# A nanobody against a bacterial carrier domain

One serine stands out on this target: it sits in an Asp-Ser-Leu motif, where carrier domains typically hold their phosphopantetheine arm. The target is a carrier domain-containing protein from a Deltaproteobacteria bacterium.

Target sequence: MPKDHVQQVVLKHLHRLIPETAAAPVRLDAPLNELGVDSLDLLDVTSHAMMELGVKLPRSEVSGIKRLQDIIDALDRAQNNPETSAQ

Starting nanobody: QVQLVESGGGLVQTGDSLRLSCAASGRTFSNYAMGWFRQAPGKERELVAAISWSGRSTYYADFAKGRFTISRDNAKNMLYLRMSSLKPEDTAVYYCAALRFVGYDKDDVEADYWGQGTQVTVSS

Predicted structure:
């Protein structure tokens, strides 16, 4: 799947969880806490994206996520490394 | 920093309902998920329920599903746990906590701030 599709999936789940983010363009470089995304919200968005894309993230990837771009990058890496994503 | 104060515990009978409250105070903290833990005598503290700052994400331990409801009121800096259909095995000290999830598993949780706890005792 192309990285743009990964981005679309992540934004879909972000908009589902926090509808206010759909009203204006969301900067991928904005810190998640400035978007009103706490760690439980992050878990929700990331887990739904993992399920939809059919990938799994190593725990080490999740702890380093601070921006939307980090989620997208982590999922794209997992997608391109099928041994880690297939589990 | 944040101070958390629980209230609403007490002695009740099997089948009763009880609502716990947690008042948060201190300097502004935002974007904290909040949760309730409990610790029965001789057991380890366990997560009961958690709710995101926005209120849109919730988690319940299996024993709490269908019986307990977590909620929060951010305008009042309050966290609540409504417990229904209480059983003697729900007897424990209940703690309010400000949480960070440090992985993708609900078991990967750390608390940055704890309350003092409120005792709930359910008689048979």
């Amino acid at each position: 799947m192309p990285k743009d599709h990964v981005q679309q999936v992540v934004l879909k789940h972000l908009h589902r969880l926090i509808p206010e983010t759909a009203a204006a363009p969301v900067r991928l470089d904005a810190p998640l806490n400035e978007l009103g995304v706490d760690s439980l919200d992050l878990l929700d968005v990331t887990s739904h994206a993992m399920m939809e894309l059919g990938v799994k993230l190593p725990r080490s990837e999740v702890s380093g996520i601070k921006r939307l771009q980090d989620i997208i990058d982590a999922l794209d890496r997992a997608q391109n490394n099928p041994e880690t994503s297939a589990q | 920093q944040v101070q958390l104060v629980e209230s609403g515990g007490g002695l009740v009978q099997t089948g009763d309902s009880l609502r716990l409250s947690c008042a948060a105070s201190g300097r502004t903290f935002s974007n904290y998920a909040m949760g309730w833990f409990r610790q029965a005598p001789g057991k380890e503290r366990e997560l009961v329920a958690a709710i995101s700052w926005s209120g849109r994400s919730t988690y319940y331990a299996d024993f709490a599903k269908g019986r307990f409801t977590i909620s929060r009121d951010n305008a009042k800096n309050m966290l609540y746990l409504r417990m229904s259909s209480l059983k003697p095995e729900d007897t424990a000290v209940y703690y309010c906590a400000a949480l960070r999830f440090v992985g993708y598993d609900k078991d990967d949780v750390e608390a940055d701030y704890w309350g003092q706890g409120t005792q709930v005792t359910v008689s048979s």

Every structure and binding effect we will discuss was computed, not measured. A script chose the substitutions, always making them in the best nanobody so far, which we call the template. Numbering is sequential along each chain. The first template had no reliable pose on the target.

## Ser57→His + Val102→Ser + Tyr104→Trp

Predicted affinity stayed about the same with this design, and the template was kept. CDR2 gained an imidazole, while CDR3 gained a small polar group and a larger ring, but no dependable pose emerged.

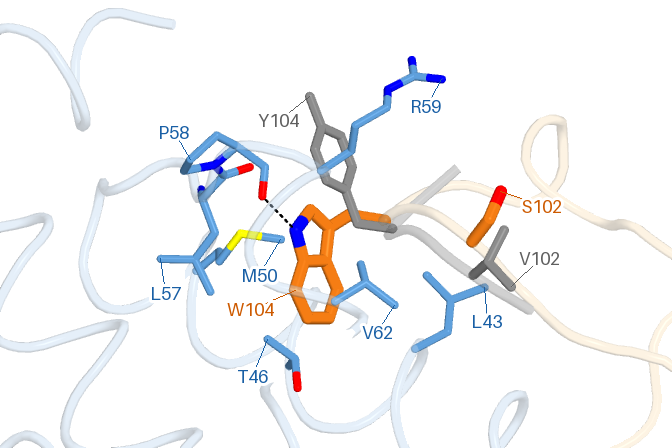
Tyr104→Trp and Val102→Ser near target Leu43, Met50 and Val62, with old side chains gray, new ones orange and target residues blue. Throughout, dashed lines are the polar contacts of just the one model drawn; a bond that most other predictions lack is treated as absent in the text.

## Ser52→Lys + Phe101→Ile + Lys106→Trp

This design was predicted to bind more weakly and was dropped. It added a positive charge to CDR2, removed one from CDR3 and moved aromatic bulk along that loop. Without a reliable pose, contacts cannot tell us which mattered.

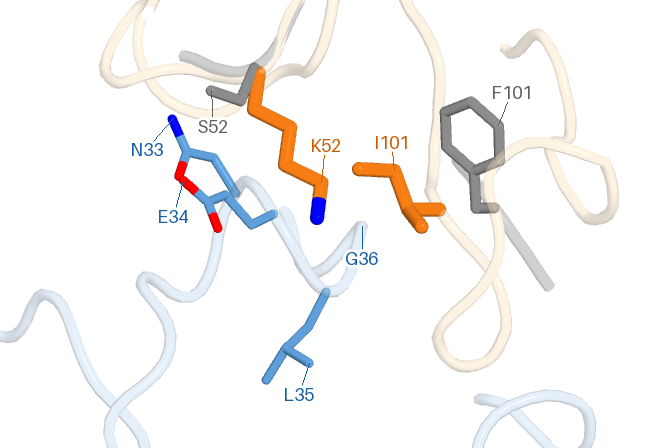
Phe101→Ile and Ser52→Lys near target Asn33 to Gly36, with the old binder overlaid on the new pose.

## Ser52→Gly + Ser57→Pro + Lys106→Pro

Predicted affinity fell, so the template stayed. Glycine loosens a backbone and proline restricts it, so CDR2 and CDR3 may both have changed shape, though the placement remained uncertain.

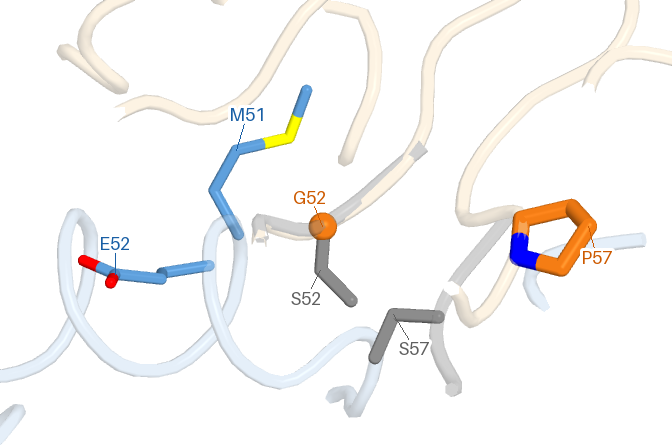
Ser57→Pro and Ser52→Gly near target Met51 and Glu52, with the old binder overlaid on the new pose.

## Phe101→Gly + Tyr104→Ile

These substitutions lowered predicted affinity and were discarded. CDR3 gave up two aromatic rings, and perhaps useful packing surface, but we have no trustworthy contacts to check.

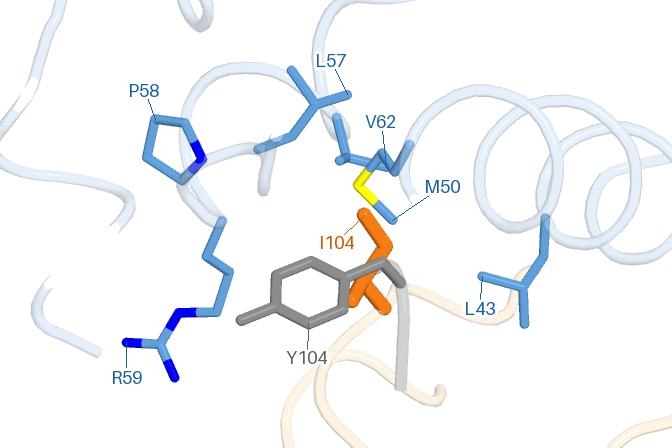
Tyr104→Ile near target Leu43, Met50 and Val62.

## Arg56→Leu + Gly103→Glu

Weaker binding was predicted here, and the template stood. Removing a positive charge from CDR2 and adding a negative one to CDR3 left the pose unresolved.

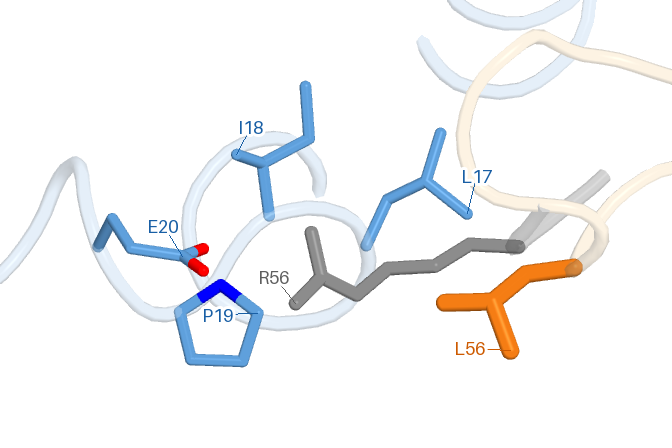
Arg56→Leu near target Leu17 to Glu20.

## Ser54→Gly + Arg56→Val + Ser57→Asp

This CDR2 design was predicted to bind more weakly and was set aside. Like the previous one, it lost the arginine and gained an acid, with no firm pose to explain the result.

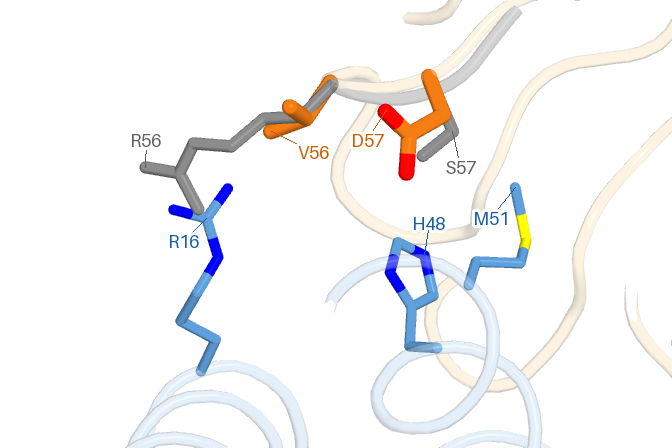
Ser57→Asp and Arg56→Val near target Arg16, His48 and Met51, with the old binder overlaid on the new pose.

## Ser54→Glu + Asp105→Tyr

Predicted affinity rose, and this design became the template. Now we had a pose to read. In CDR3, Tyr105 lay against the target's Met50, Leu57 and Arg59 and hydrogen-bonded to that leucine's backbone. Tyrosine suits such a spot, offering a ring for nonpolar side chains and a hydroxyl for exposed backbone.

Glu54, in CDR2, made no lasting contact. The tyrosine is therefore the likelier contributor, although the two were not tested separately.

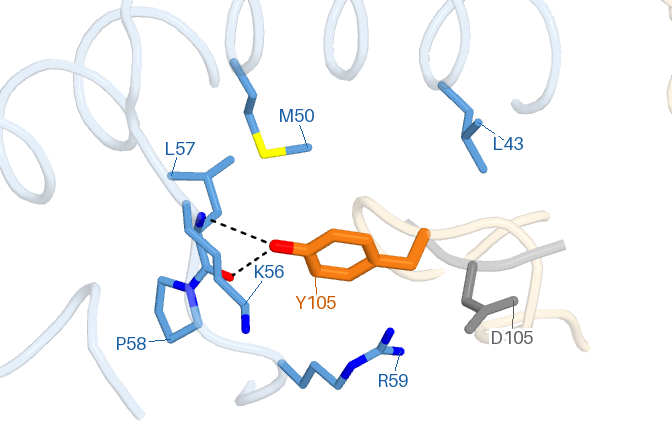
Asp105→Tyr near target Met50, Leu57 and Arg59.

## Ser57→Pro + Asp107→Ser

Predicted affinity fell sharply, and the design was rejected. In the template, the binder's Ser57 had touched target Leu40 and hydrogen-bonded to Asp41, while its Asp107 formed a salt bridge with target Arg59. Proline lacks the hydroxyl and serine lacks the charge, which may explain why the pose became unreliable.

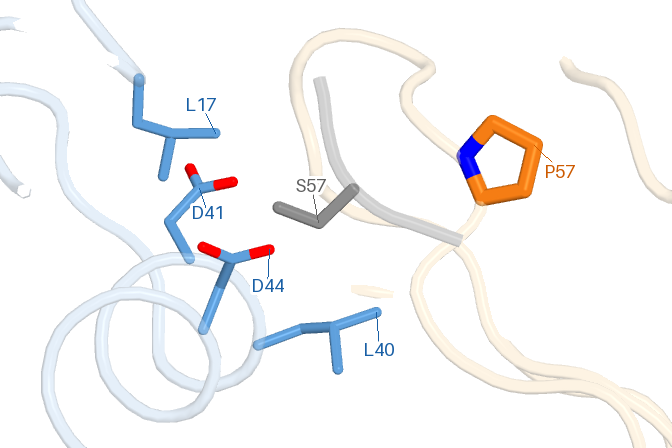
Ser57→Pro overlaid on the earlier pose, near target Leu40 and Asp41.

## Leu99→Phe + Gly103→Pro + Asp107→Glu

This CDR3 design was predicted to bind far more weakly and was not kept. Leu99 had only grazed target Ser39, and Gly103 had brushed target Leu43 and Val62. Glutamate preserved the charge that had paired with Arg59, yet no clear pose survived. Those light contacts explain little, but altered loop geometry is a possibility.

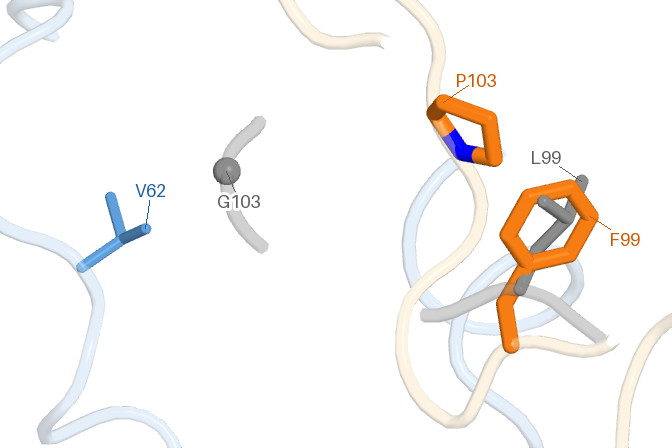
Gly103→Pro and Leu99→Phe overlaid on the earlier pose, near target Val62.

## Phe101→Lys + Val102→Trp

A steep drop in predicted affinity left the template in place. In CDR3, Phe101 had rested on target Ser39, Leu40 and Leu43, with a backbone hydrogen bond to the serine, while Val102 just reached target Val62. A charge against leucines, with a bulky neighbour, plausibly cost the design its defined pose.

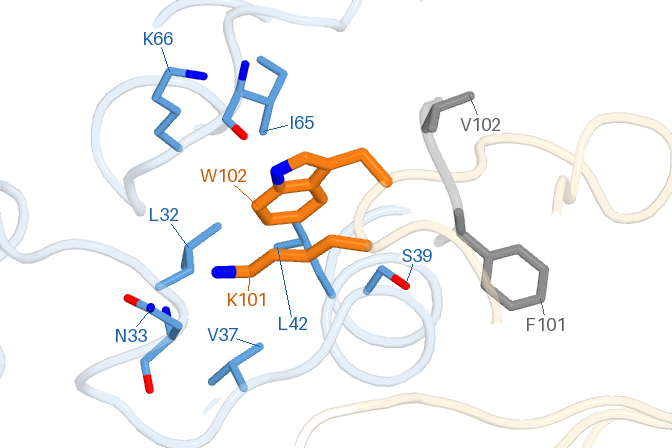
Phe101→Lys and Val102→Trp overlaid on the earlier pose, near target Val37, Ser39 and Leu42.

## Ser52→Ala + Tyr104→Glu

Much weaker binding was predicted, and this pair was dropped. The binder's Ser52 had contacted target Leu40 and hydrogen-bonded to Asp41, and its Tyr104 had nestled among target Thr46, Leu57, Val62 and Ile65. Glutamate seems a poor replacement in that largely nonpolar patch unless something else compensates, and the pose became uncertain.

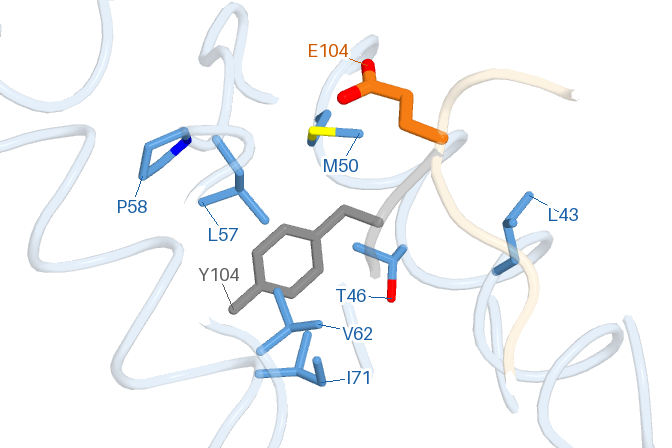
Tyr104→Glu overlaid on the earlier pose, near target Thr46, Leu57 and Val62.

## Ser57→Gly + Asp107→Gln

Predicted affinity fell a long way, so the template was unchanged. Glycine offered no side chain to target Leu40 or Asp41, and neutral glutamine could not form a salt bridge with Arg59. Either loss could account for the lack of a convincing pose.

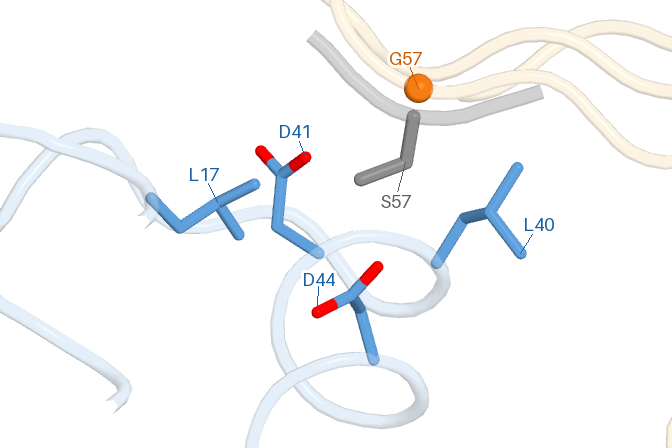
Ser57→Gly overlaid on the earlier pose, near target Leu40 and Asp41.

## Arg56→Tyr + Arg100→Met

The design was predicted to bind much more weakly and was discarded. In CDR2, Arg56 had done three jobs on the target: packing against Leu17 and Ile18, hydrogen-bonding to the Gly36 backbone and pairing with Asp41. Tyrosine lacks its charge and reach. Arg100, in CDR3, had scarcely met target Ser39, so position 56 is the stronger suspect for the lost pose.

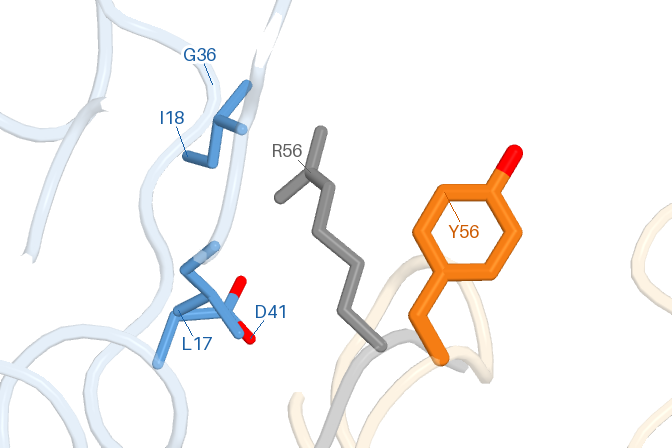
Arg56→Tyr overlaid on the earlier pose, near target Leu17, Ile18, Gly36 and Asp41.

## Ser57→Leu + Gly103→Phe + Tyr104→Glu

This design was predicted to bind far more tightly and became the template. The binder's new Leu57 exchanged serine's hydrogen bond for broader packing against target Leu17, Leu40 and Asp44. Phe103 covered target Pro58, Arg59 and Val62, where glycine had barely reached the surface. Glu104 had no steady contact, so the new ring may have compensated for the lost tyrosine.

The pose also shifted. The binder's Ser52 lost its hydrogen bond to Asp41, and Phe101 left Ser39. In CDR1, Asn31 gained a hydrogen bond to the backbone of target Asn33, and Ala33 settled against target Asp38 and Leu40. We cannot credit any one substitution.

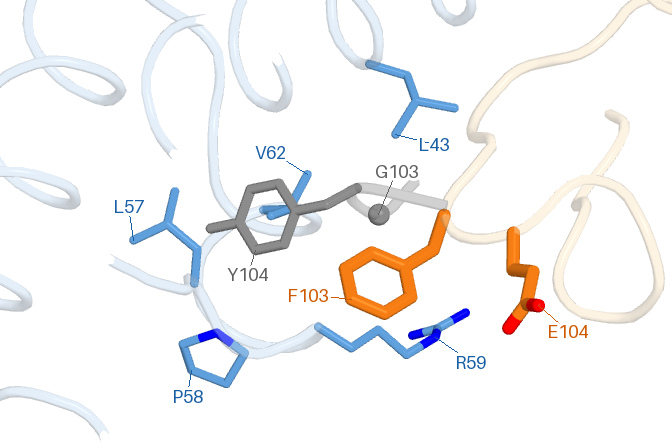
Tyr104→Glu and Gly103→Phe near target Pro58, Arg59 and Val62, with the old binder overlaid on the new pose.

## Arg56→Tyr + Asp108→Thr

Predicted affinity fell steeply, and the template was retained. Arg56 had kept its contacts through the shift, and CDR3's Asp108 had been lying against target Arg59 in a salt bridge. This design removed the binder's charge from both ion pairs, a likely reason that no reliable pose remained.

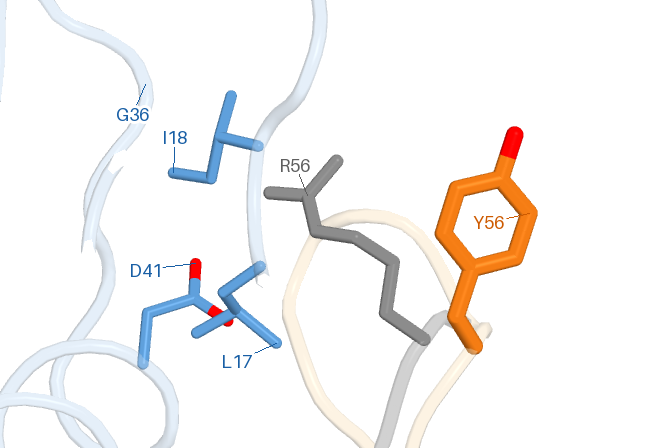
Arg56→Tyr overlaid on the earlier pose, near target Leu17, Ile18, Gly36 and Asp41.

## Glu54→Ser + Phe103→Gly

Restoring these two starting residues gave far weaker predicted binding, and the template stayed. Position 54 made no steady contact either way, whereas Gly103 only skimmed target Leu43, Arg59 and Val62. The binder's Ala33 and Ala50 also came off target Leu40, and Asn31 lost its backbone partner. This suggests that the ring helped seat the whole nanobody.

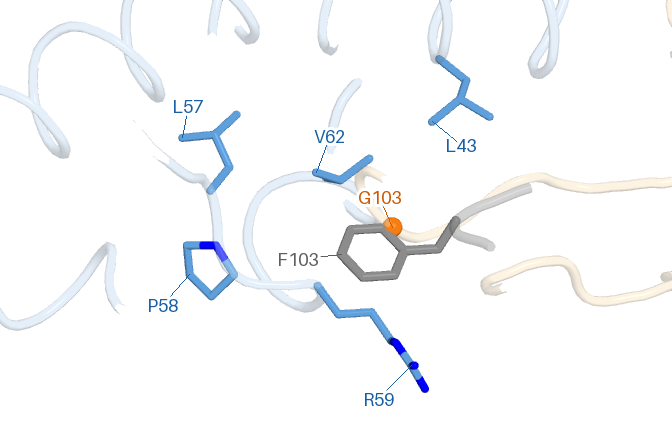
Phe103→Gly near target Pro58, Arg59 and Val62.

## Leu99→Ile + Phe103→Tyr + Asp108→Gly

This CDR3 design was predicted to bind much more weakly and was rejected. Tyr103 kept the ring's packing and added a hydrogen bond to the backbone of target Leu57, while the binder's Asp107 gained a backbone hydrogen bond with Arg59.

However, Gly108 gave up the Arg59 salt bridge, Ile99 lost the backbone hydrogen bond to Ser39, and CDR1 lost contacts with target Asn33 and Asp38. The losses apparently outweighed the gains, so we cannot judge the tyrosine alone.

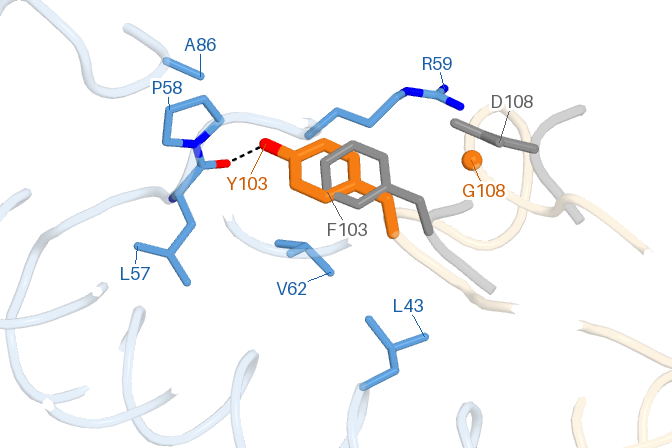
Phe103→Tyr and Asp108→Gly near target Leu57, Arg59 and Val62.

## The resulting nanobody

The best design carried Ser54→Glu + Ser57→Leu + Gly103→Phe + Tyr104→Glu + Asp105→Tyr. It was predicted to bind far more tightly than the start, with moderate confidence in the interface.

Final sequence: QVQLVESGGGLVQTGDSLRLSCAASGRTFSNYAMGWFRQAPGKERELVAAISWEGRLTYYADFAKGRFTISRDNAKNMLYLRMSSLKPEDTAVYYCAALRFVFEYKDDVEADYWGQGTQVTVSS

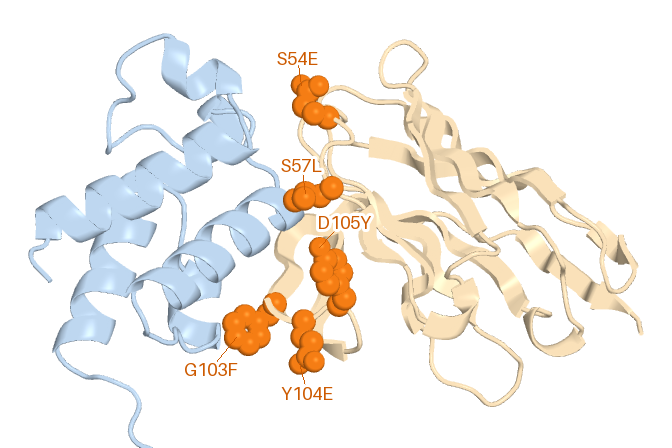
The whole final complex, with the target pale blue, the binder pale orange and side chains that differ from the start as orange spheres.

## What this target wants

The predictions favor nonpolar cover on two helical patches. Around target Leu40 and Leu43, that came from the binder's Ala33, Ala50, Leu57, Val102 and Tyr105, the last having moved from its earlier site. Over target Arg59 and Val62, it came from the rings of Phe101 and Phe103.

They also favor complementary charges: arginine at binder position 56 for target Asp41, and acids at 108 and 110 for target Arg59. The binder's Trp53 and Leu99 added backbone hydrogen bonds with target Asp38 and Ser39, while Glu54 and Glu104 had no clear contact role.

Although every substitution was tested in company, the predictions argue against removing those pairing charges, shrinking Phe103, or introducing proline or glycine at the contacting loop positions tried here.